The target is a Cupin 2 conserved barrel domain-containing protein.

Target sequence: MNISEDIGTKLLFENDRVRVWDLALAPGESTGMHRHENDYLYVVIGGGTLRGVSSDGTKREARDMVDGHVQWRDVDGEDVHEAINVGDESWRNIIVELKG

Starting antibody Fv, numbered sequentially along each chain: VH: QVQLQQSDAELVKPGASVKISCKASGYTLDNYSIHWVKQKPEQGLEWIGYINPKFDLIKYNEKFKGKATLTADKSSSTAYMQLNSLTSEDSAVYFCKMLPLHYWGQGTTLTVSS VL: DIVMTQSQKFMSTSLGNRVSVTCKASQNVGFFLAWFQQKPGQSPKTLIYSATTRHSGVPDRFTGSGSGTDFTLTINNVQSEDLAEYFCQQLYSVPFTFGGGTKLEIK

Modelled complex:
Amino acid sequence: MNISEDIGTKLLFENDRVRVWDLALAPGESTGMHRHENDYLYVVIGGGTLRGVSSDGTKREARDMVDGHVQWRDVDGEDVHEAINVGDESWRNIIVELKG
Amino acid sequence: QVQLQQSDAELVKPGASVKISCKASGYTLDNYSIHWVKQKPEQGLEWIGYINPKFDLIKYNEKFKGKATLTADKSSSTAYMQLNSLTSEDSAVYFCKMLPLHYWGQGTTLTVSS
Amino acid sequence: DIVMTQSQKFMSTSLGNRVSVTCKASQNVGFFLAWFQQKPGQSPKTLIYSATTRHSGVPDRFTGSGSGTDFTLTINNVQSEDLAEYFCQQLYSVPFTFGGGTKLEIK
Repeated sequence: MNISEDIGTKLLFENDRVRVWDLALAPGESTGMHRHENDYLYVVIGGGTLRGVSSDGTKREARDMVDGHVQWRDVDGEDVHEAINVGDESWRNIIVELKG
Repeated sequence: QVQLQQSDAELVKPGASVKISCKASGYTLDNYSIHWVKQKPEQGLEWIGYINPKFDLIKYNEKFKGKATLTADKSSSTAYMQLNSLTSEDSAVYFCKMLPLHYWGQGTTLTVSS
Repeated sequence: DIVMTQSQKFMSTSLGNRVSVTCKASQNVGFFLAWFQQKPGQSPKTLIYSATTRHSGVPDRFTGSGSGTDFTLTINNVQSEDLAEYFCQQLYSVPFTFGGGTKLEIK
């Protein structure tokens, strides 16, 4: 199983406290399985529908999110999952990963 | 090296059905979709639909609903497109294309002739 | 459906020149745009994706620019092997529509 340490498609910024990522997915594309080890938030740009899948194969419910939606995620140890764009329009969000 | 190998050219009669295959090899990631594209001689390209086998996710261009049916066999890394009720308008070259890596298959020529 | 327009159907140039192929989307597609090269009798070959990202093995004389509705593929130092047709495709919204193509001829 290939598990990426990258939680977005492109690293935009990094300092001692944060990493900021861009995540972009065309309809039907997924992130691949990836690992979060830090708390993070993301900001949805444009809106869309994303479905998560846990490392054990458990499908999460598809979530419709609107432009500007902010979602916080607490990570206890690690969270390994994959996300897929199940909508008809491209997905984009900005991810802010909080170091330490 | 990623490769998409499509099935051989087909010559069929009007009213028949055909099933075109697209086998992926040389790719170690499982997060991909297979898109199907139609090109008639001296014409542009039309997107037919995609299938993401891992998630059983399928989307069609409305123009091709009822004409095309997309399936996949995850164990053989092969996607399929069936075209039904063939007419001369279906004569074209059909390509598969893998996203997100943007690799194209070699094309399968379909000739529908009476 | 999003209409992709390549206003120049034919372009003619000389070896070593710079040419620009344009593509206009009927609505904002962000950076979700790809460029393909197709030589006669061959399958398309991806040159650029995400508007500006060069595909693996594509020479750096091919560059993509633009975002939103107006996109350009620029070919610097045109070579004889660049004789081909060039298509854009938006990947923002289903159905993923293509431009009509631009044939590049070398005089």

All structures here are computed, so read every effect on binding as a prediction rather than a measurement.

## Variant 1: H:L29G, H:N31I, L:T53D

In the heavy chain (H:), H:L29 grazes target N2 and H:N31 rests against S30; target residues carry no prefix. In the light chain (L:), L:T53 has no lasting contact.

Predicted binding is essentially unchanged, so the starting Fv remains the working design. H:I31 only brushes S30, G32 and E82, and the other two new residues stay out of the interface, apparently offering the target little.

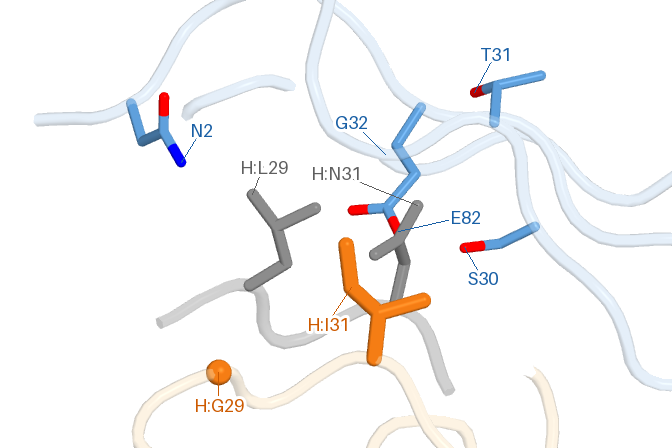
H:N31I and H:L29G near target N2, S30, G32 and E82, with old side chains gray, new ones orange and target residues blue. Dashes in these pictures mark polar contacts in a single prediction; the text goes by what most predictions agree on, which may be fewer bonds.

## Variant 2: H:T28N, L:F32S, L:V94Y

H:T28 makes no stable contact, L:F32 lies against A24 and S90, and L:V94 touches P27 and D88 while sharing a backbone hydrogen bond with D88.

This variant is predicted to bind worse and is dropped. L:S32 trades aromatic packing for a hydrogen bond to S90. L:Y94 keeps its packing but loses the backbone bond, and H:Y50 loses contacts too. Either light-chain mutation could be responsible.

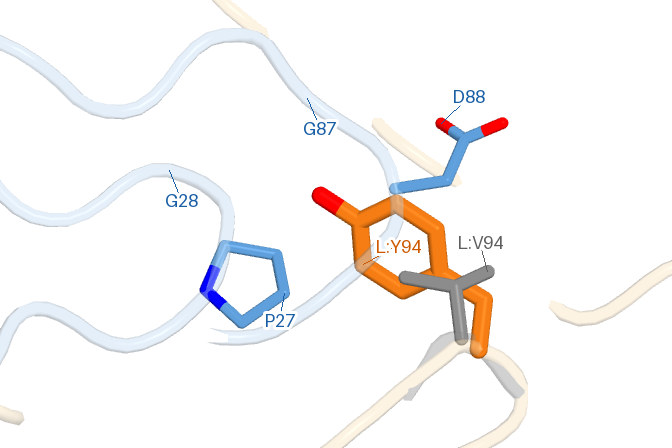
L:V94Y beside target P27, G28, G87 and D88.

## Variant 3: H:N31S

This mutation shortens the CDR-H1 asparagine that rests against target S30.

The predicted effect is positive, and H:N31S enters the working design. The serine hydrogen-bonds to S30, although L:F32 loses contact with A24. A small hydroxyl side chain probably suits this polar loop better than the longer amide does.

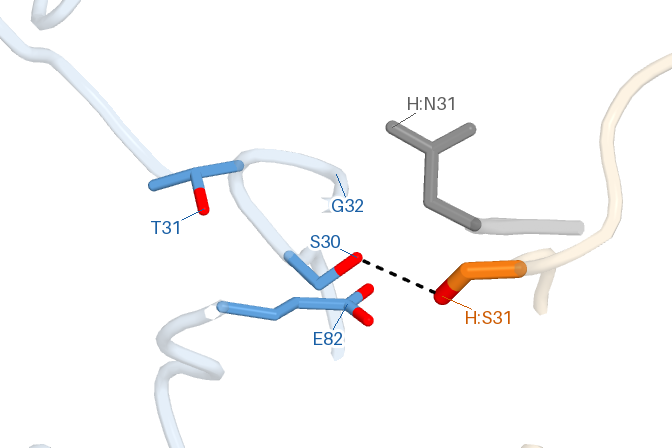
H:N31S with target S30, T31, G32 and E82.

## Variant 4: H:S33T, L:G30D, L:F31I

H:S33 sits in CDR-H1, and L:G30 and L:F31 in CDR-L1. None touches the target consistently.

The combination is predicted to bind more tightly, and all three mutations are kept. H:T33 hydrogen-bonds to the G28 backbone, L:D30 forms a salt bridge with R92, and L:I31 grazes A24 and R92. H:S31 also gains a bond to E82. Giving the arginine an acidic partner is a plausible benefit, but the contributions cannot be separated.

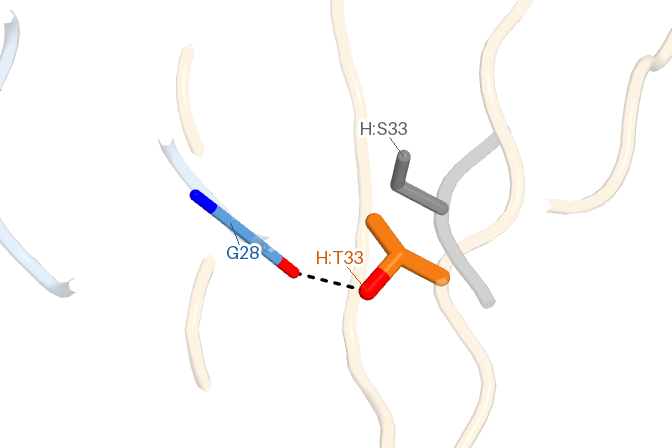
H:S33T next to target G28.

## Variant 5: L:V94I

L:V94, in CDR-L3, contacts P27 and D88 and bonds to the D88 backbone.

The prediction hardly moves, and valine stays. Isoleucine makes the same contacts, so its extra carbon seems to find nothing new.

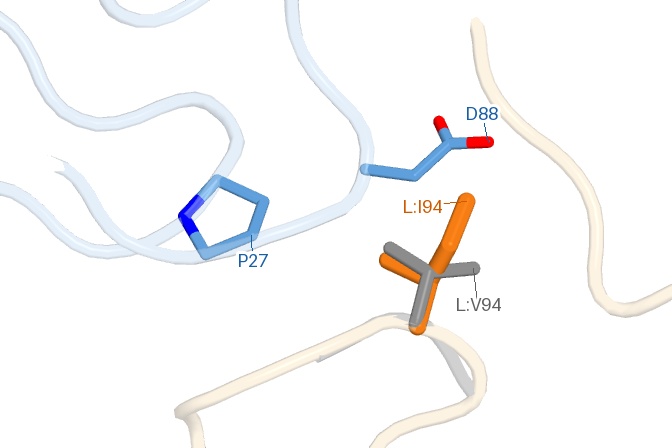
L:V94I beside target P27 and D88.

## Variant 6: H:D30V, L:F32W, L:V94K

In the working design, H:D30 touches M1, L:F32 spans A24, L25, A26, S90 and R92, and L:V94 meets P27 and D88.

This set comes out behind in the prediction and is discarded. H:V30 has no lasting contact, L:W32 misses R92, and L:K94 gains a salt bridge with D88 but leaves P27. The hydrogen bonds from H:S31 to E82 and H:T33 to G28 also disappear. These losses may outweigh the new charge pair.

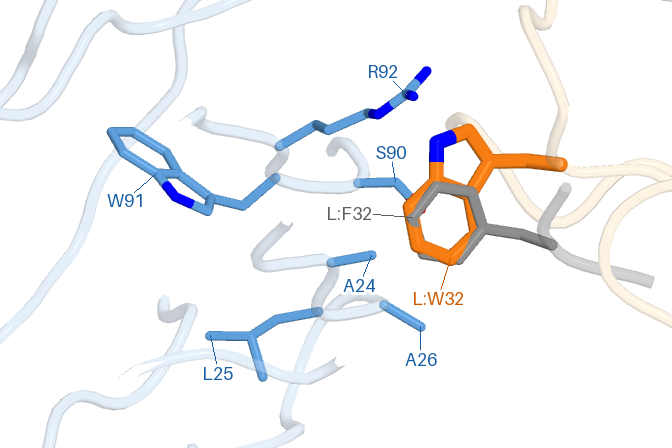
L:F32W among target A24, L25, A26, S90 and R92.

## Variant 7: H:Y50V, L:V94I, L:F96L

All three old residues lie against P27. H:Y50 also touches G28 and bonds to its backbone, while L:V94 does the same with D88.

The variant is predicted to bind better and becomes the working design. H:V50 and L:L96 only skim P27, and L:I94 keeps valine's contacts. H:N52 bonds to the G28 backbone, H:T33 no longer does, and H:K59 reaches G87. Removing two rings may let the target loop settle more comfortably, though the contacts alone do not explain the gain.

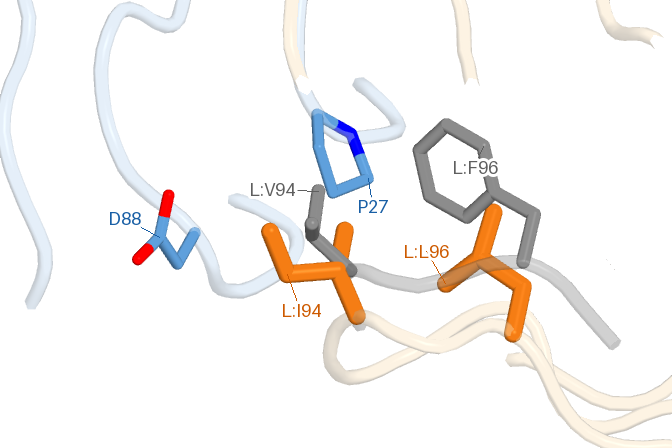
L:V94I and L:F96L near target P27 and D88.

## Variant 8: H:T33L, H:K54Y, L:I94V

H:T33 sits against G28 and E29, H:K54 in CDR-H2 forms a salt bridge with E82, and L:I94 contacts P27 and D88.

The predicted effect is strongly negative, so none is kept. H:L33 and L:V94 retain their predecessors' partners, but H:Y54 has no stable contact, and H:L57 loses I84. Removing the positive charge opposite E82 is the likeliest cause, although it is not tested alone.

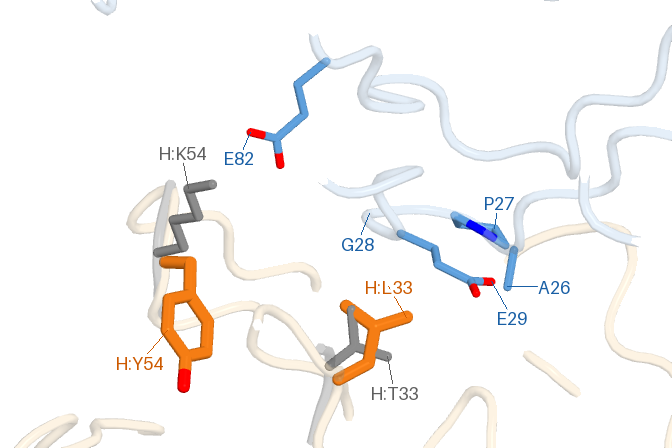
H:T33L and H:K54Y with target G28, E29 and E82.

## Variant 9: H:T33N, H:V50Y, L:I94V

Two starting residues return, replacing H:V50, which skims P27, and L:I94, which contacts P27 and D88. The third mutation replaces H:T33 against G28 and E29.

The result is predicted to bind more weakly, and the working design stands. Yet H:N33 bonds to the P27 and G28 backbones, and H:Y50 recovers its original contacts. Packing is lost between H:33 and E29 and between H:K59 and G87. Crowding, or the cost of stripping water from polar groups, may exceed what the added bonds provide.

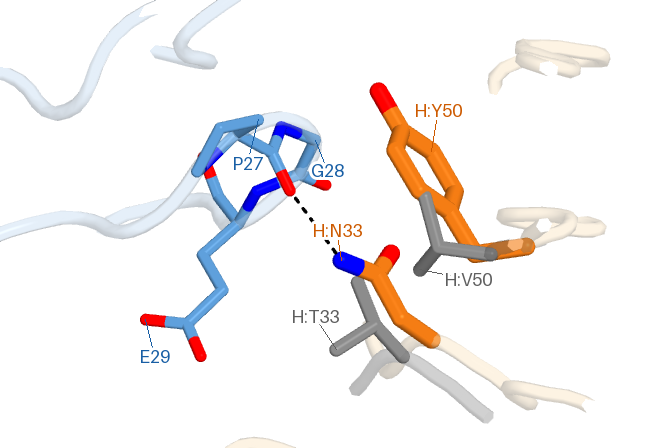
H:T33N and H:V50Y around target P27, G28 and E29.

## Variant 10: H:T33E, L:D30E, L:S93G

H:T33 contacts G28 and E29, L:D30 pairs with R92, and L:S93 brushes D88 and E89.

This variant falls far behind in the prediction and is dropped. It cannot be placed reliably on the target, so its contacts are unknown. Glutamate near E29 could be repelled, and glycine could loosen CDR-L3, but both ideas are conjecture.

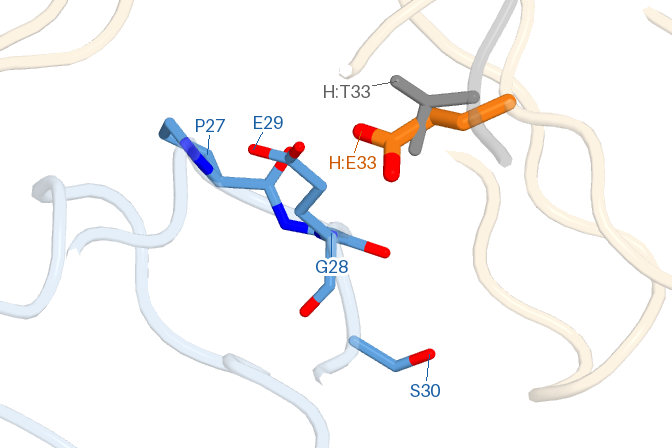
H:T33E overlaid on the earlier design's pose, with target P27, G28, E29 and S30.

## Variant 11: L:I94V

Here the reversion is made alone, at the residue that touches P27 and D88 and bonds to the D88 backbone.

The predicted effect is neutral, and isoleucine stays. Valine preserves all those contacts. Together with variant 5, this suggests that the gain in variant 7 comes from H:Y50V, L:F96L or both, and that L:I94V is not to blame in variants 8 and 9.

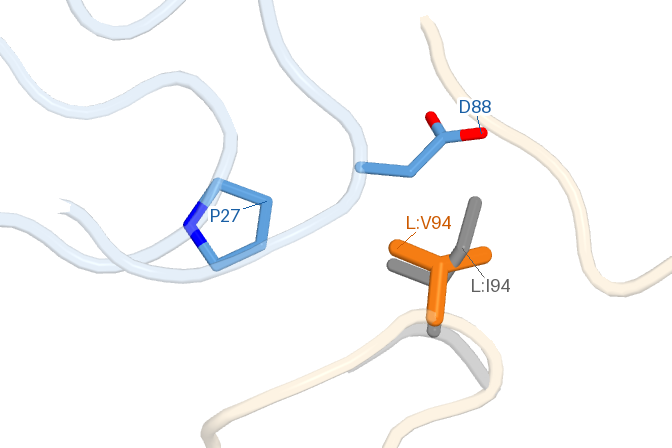
L:I94V beside target P27 and D88.

## Variant 12: H:P100H

H:P100, in CDR-H3, makes only glancing contact with E29.

Histidine is predicted to bind much more weakly, so proline stays. The new side chain also just grazes E29, but other contacts rearrange, and the bonds from H:S31 to S30 and H:N52 to G28 are lost. The compact, rigid proline probably maintains a loop shape that the surrounding interface depends on.

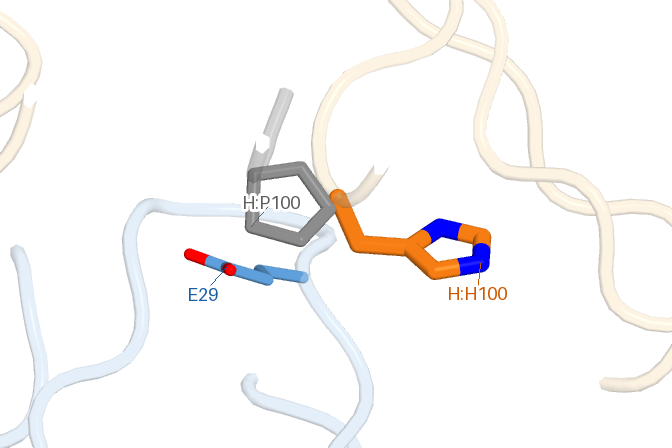
H:P100H near target E29.

## Variant 13: H:S31Y, H:F55V, L:I94E

H:S31 bonds to S30, H:F55 covers V53, E82 and I84, and L:I94 lies against P27 and D88.

Predicted binding is far worse, and the set is rejected. H:Y31 touches G32 and M33 instead of bonding to S30. H:V55 contacts R51 and I84 but misses V53 and E82, while L:E94 brings a negative charge close to D88. Lost bonding, reduced hydrophobic cover and repulsion could all contribute.

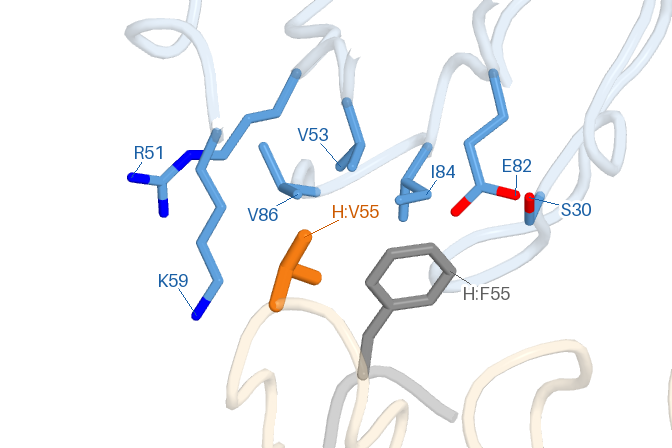
H:F55V among target R51, V53, E82 and I84.

## Variant 14: L:D30Y, L:L91M, L:Y92F

L:D30 forms the R92 salt bridge. L:L91 and L:Y92 bond to S90 through their backbones, and L:Y92 also leans on E89.

The variant comes out about level in the prediction and is not adopted. L:M91 and L:F92 preserve those contacts, as one might expect for backbone bonds and a retained ring. L:Y30 gives up R92 and touches G46, so the salt bridge appears replaceable, at least in this combination.

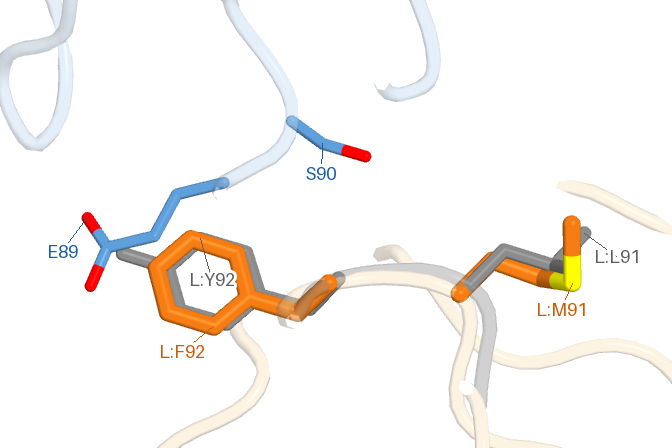
L:Y92F and L:L91M beside target E89 and S90.

## Variant 15: H:F55V, L:F32I, L:Y92E

Three aromatics are replaced: H:F55 over V53, E82 and I84, L:F32 over A24, S90 and R92, and L:Y92 against E89.

The predicted effect is sharply negative, and all three rings stay. H:V55 reaches only I84, and L:I32 only S90. L:E92 still bonds to S90 but puts a like charge near E89. As in variant 13, reduced packing and added repulsion are the probable causes.

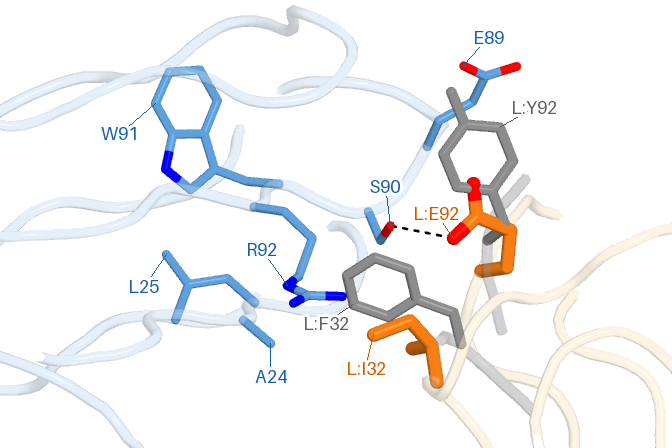
L:Y92E and L:F32I with target A24, E89, S90 and R92.

## Variant 16: H:L57F

H:L57, in CDR-H2, rests against G28, I84 and V86.

Predicted binding is about the same, so leucine remains. Phenylalanine exchanges I84 for P27, H:F55 gains S30, and H:K59 loses its hold on V86 and G87. The gains and losses seem to cancel.

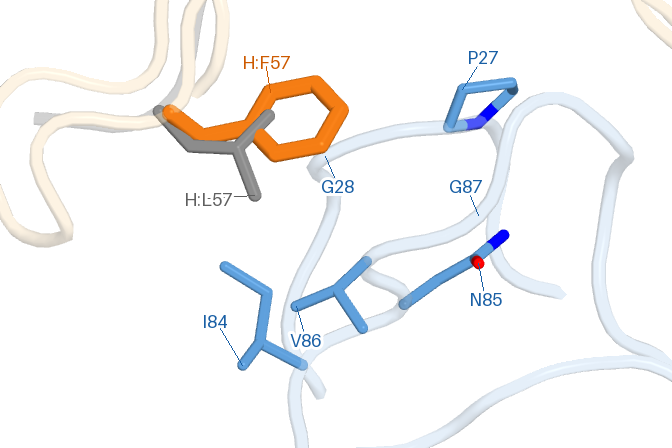
H:L57F among target P27, G28, I84 and V86.

## What the target wants

The best design is variant 7, which is predicted to bind far better than the start. It carries H:N31S, H:S33T, H:Y50V, L:G30D, L:F31I, L:V94I and L:F96L.

Final sequence: VH: QVQLQQSDAELVKPGASVKISCKASGYTLDSYTIHWVKQKPEQGLEWIGVINPKFDLIKYNEKFKGKATLTADKSSSTAYMQLNSLTSEDSAVYFCKMLPLHYWGQGTTLTVSS VL: DIVMTQSQKFMSTSLGNRVSVTCKASQNVDIFLAWFQQKPGQSPKTLIYSATTRHSGVPDRFTGSGSGTDFTLTINNVQSEDLAEYFCQQLYSIPLTFGGGTKLEIK

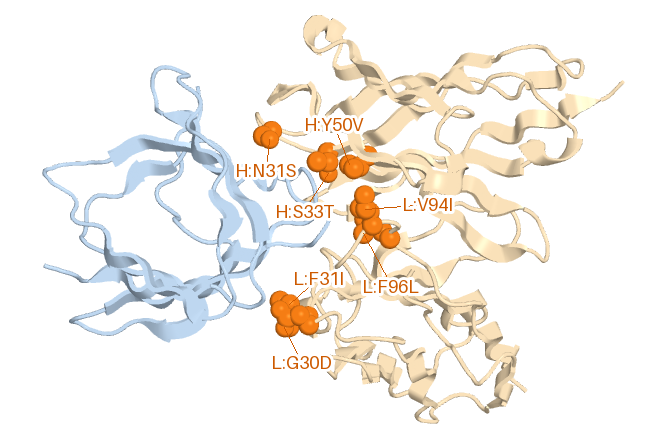
The final complex, with the target pale blue, the binder pale orange and side chains that differ from the start as orange spheres.

The predictions favor a CDR-H2 with positive charges at H:54 and H:59, facing E82 and D88, and hydrophobic cover over V53, I84 and V86 from an aromatic H:55 and leucine or phenylalanine at H:57. Along the P27 to S30 loop they favor modest side chains: serine at H:31, threonine at H:33, asparagine at H:52, and the pairing of H:V50 with L:L96. Proline is favored at H:100 despite its slight contact.

In the light chain, the favored arrangement keeps backbone bonds from L:91 and L:92 to S90 and from L:94 to D88, with phenylalanine at L:32, a ring at L:92 and valine or isoleucine at L:94. Aspartate at L:30 complements R92 but does not look essential.

The predictions argue against new acids near E29, D88 or E89, against shrinking H:F55 or L:F32, and against removing the charge at H:54, though each of those warnings rests on combined mutations.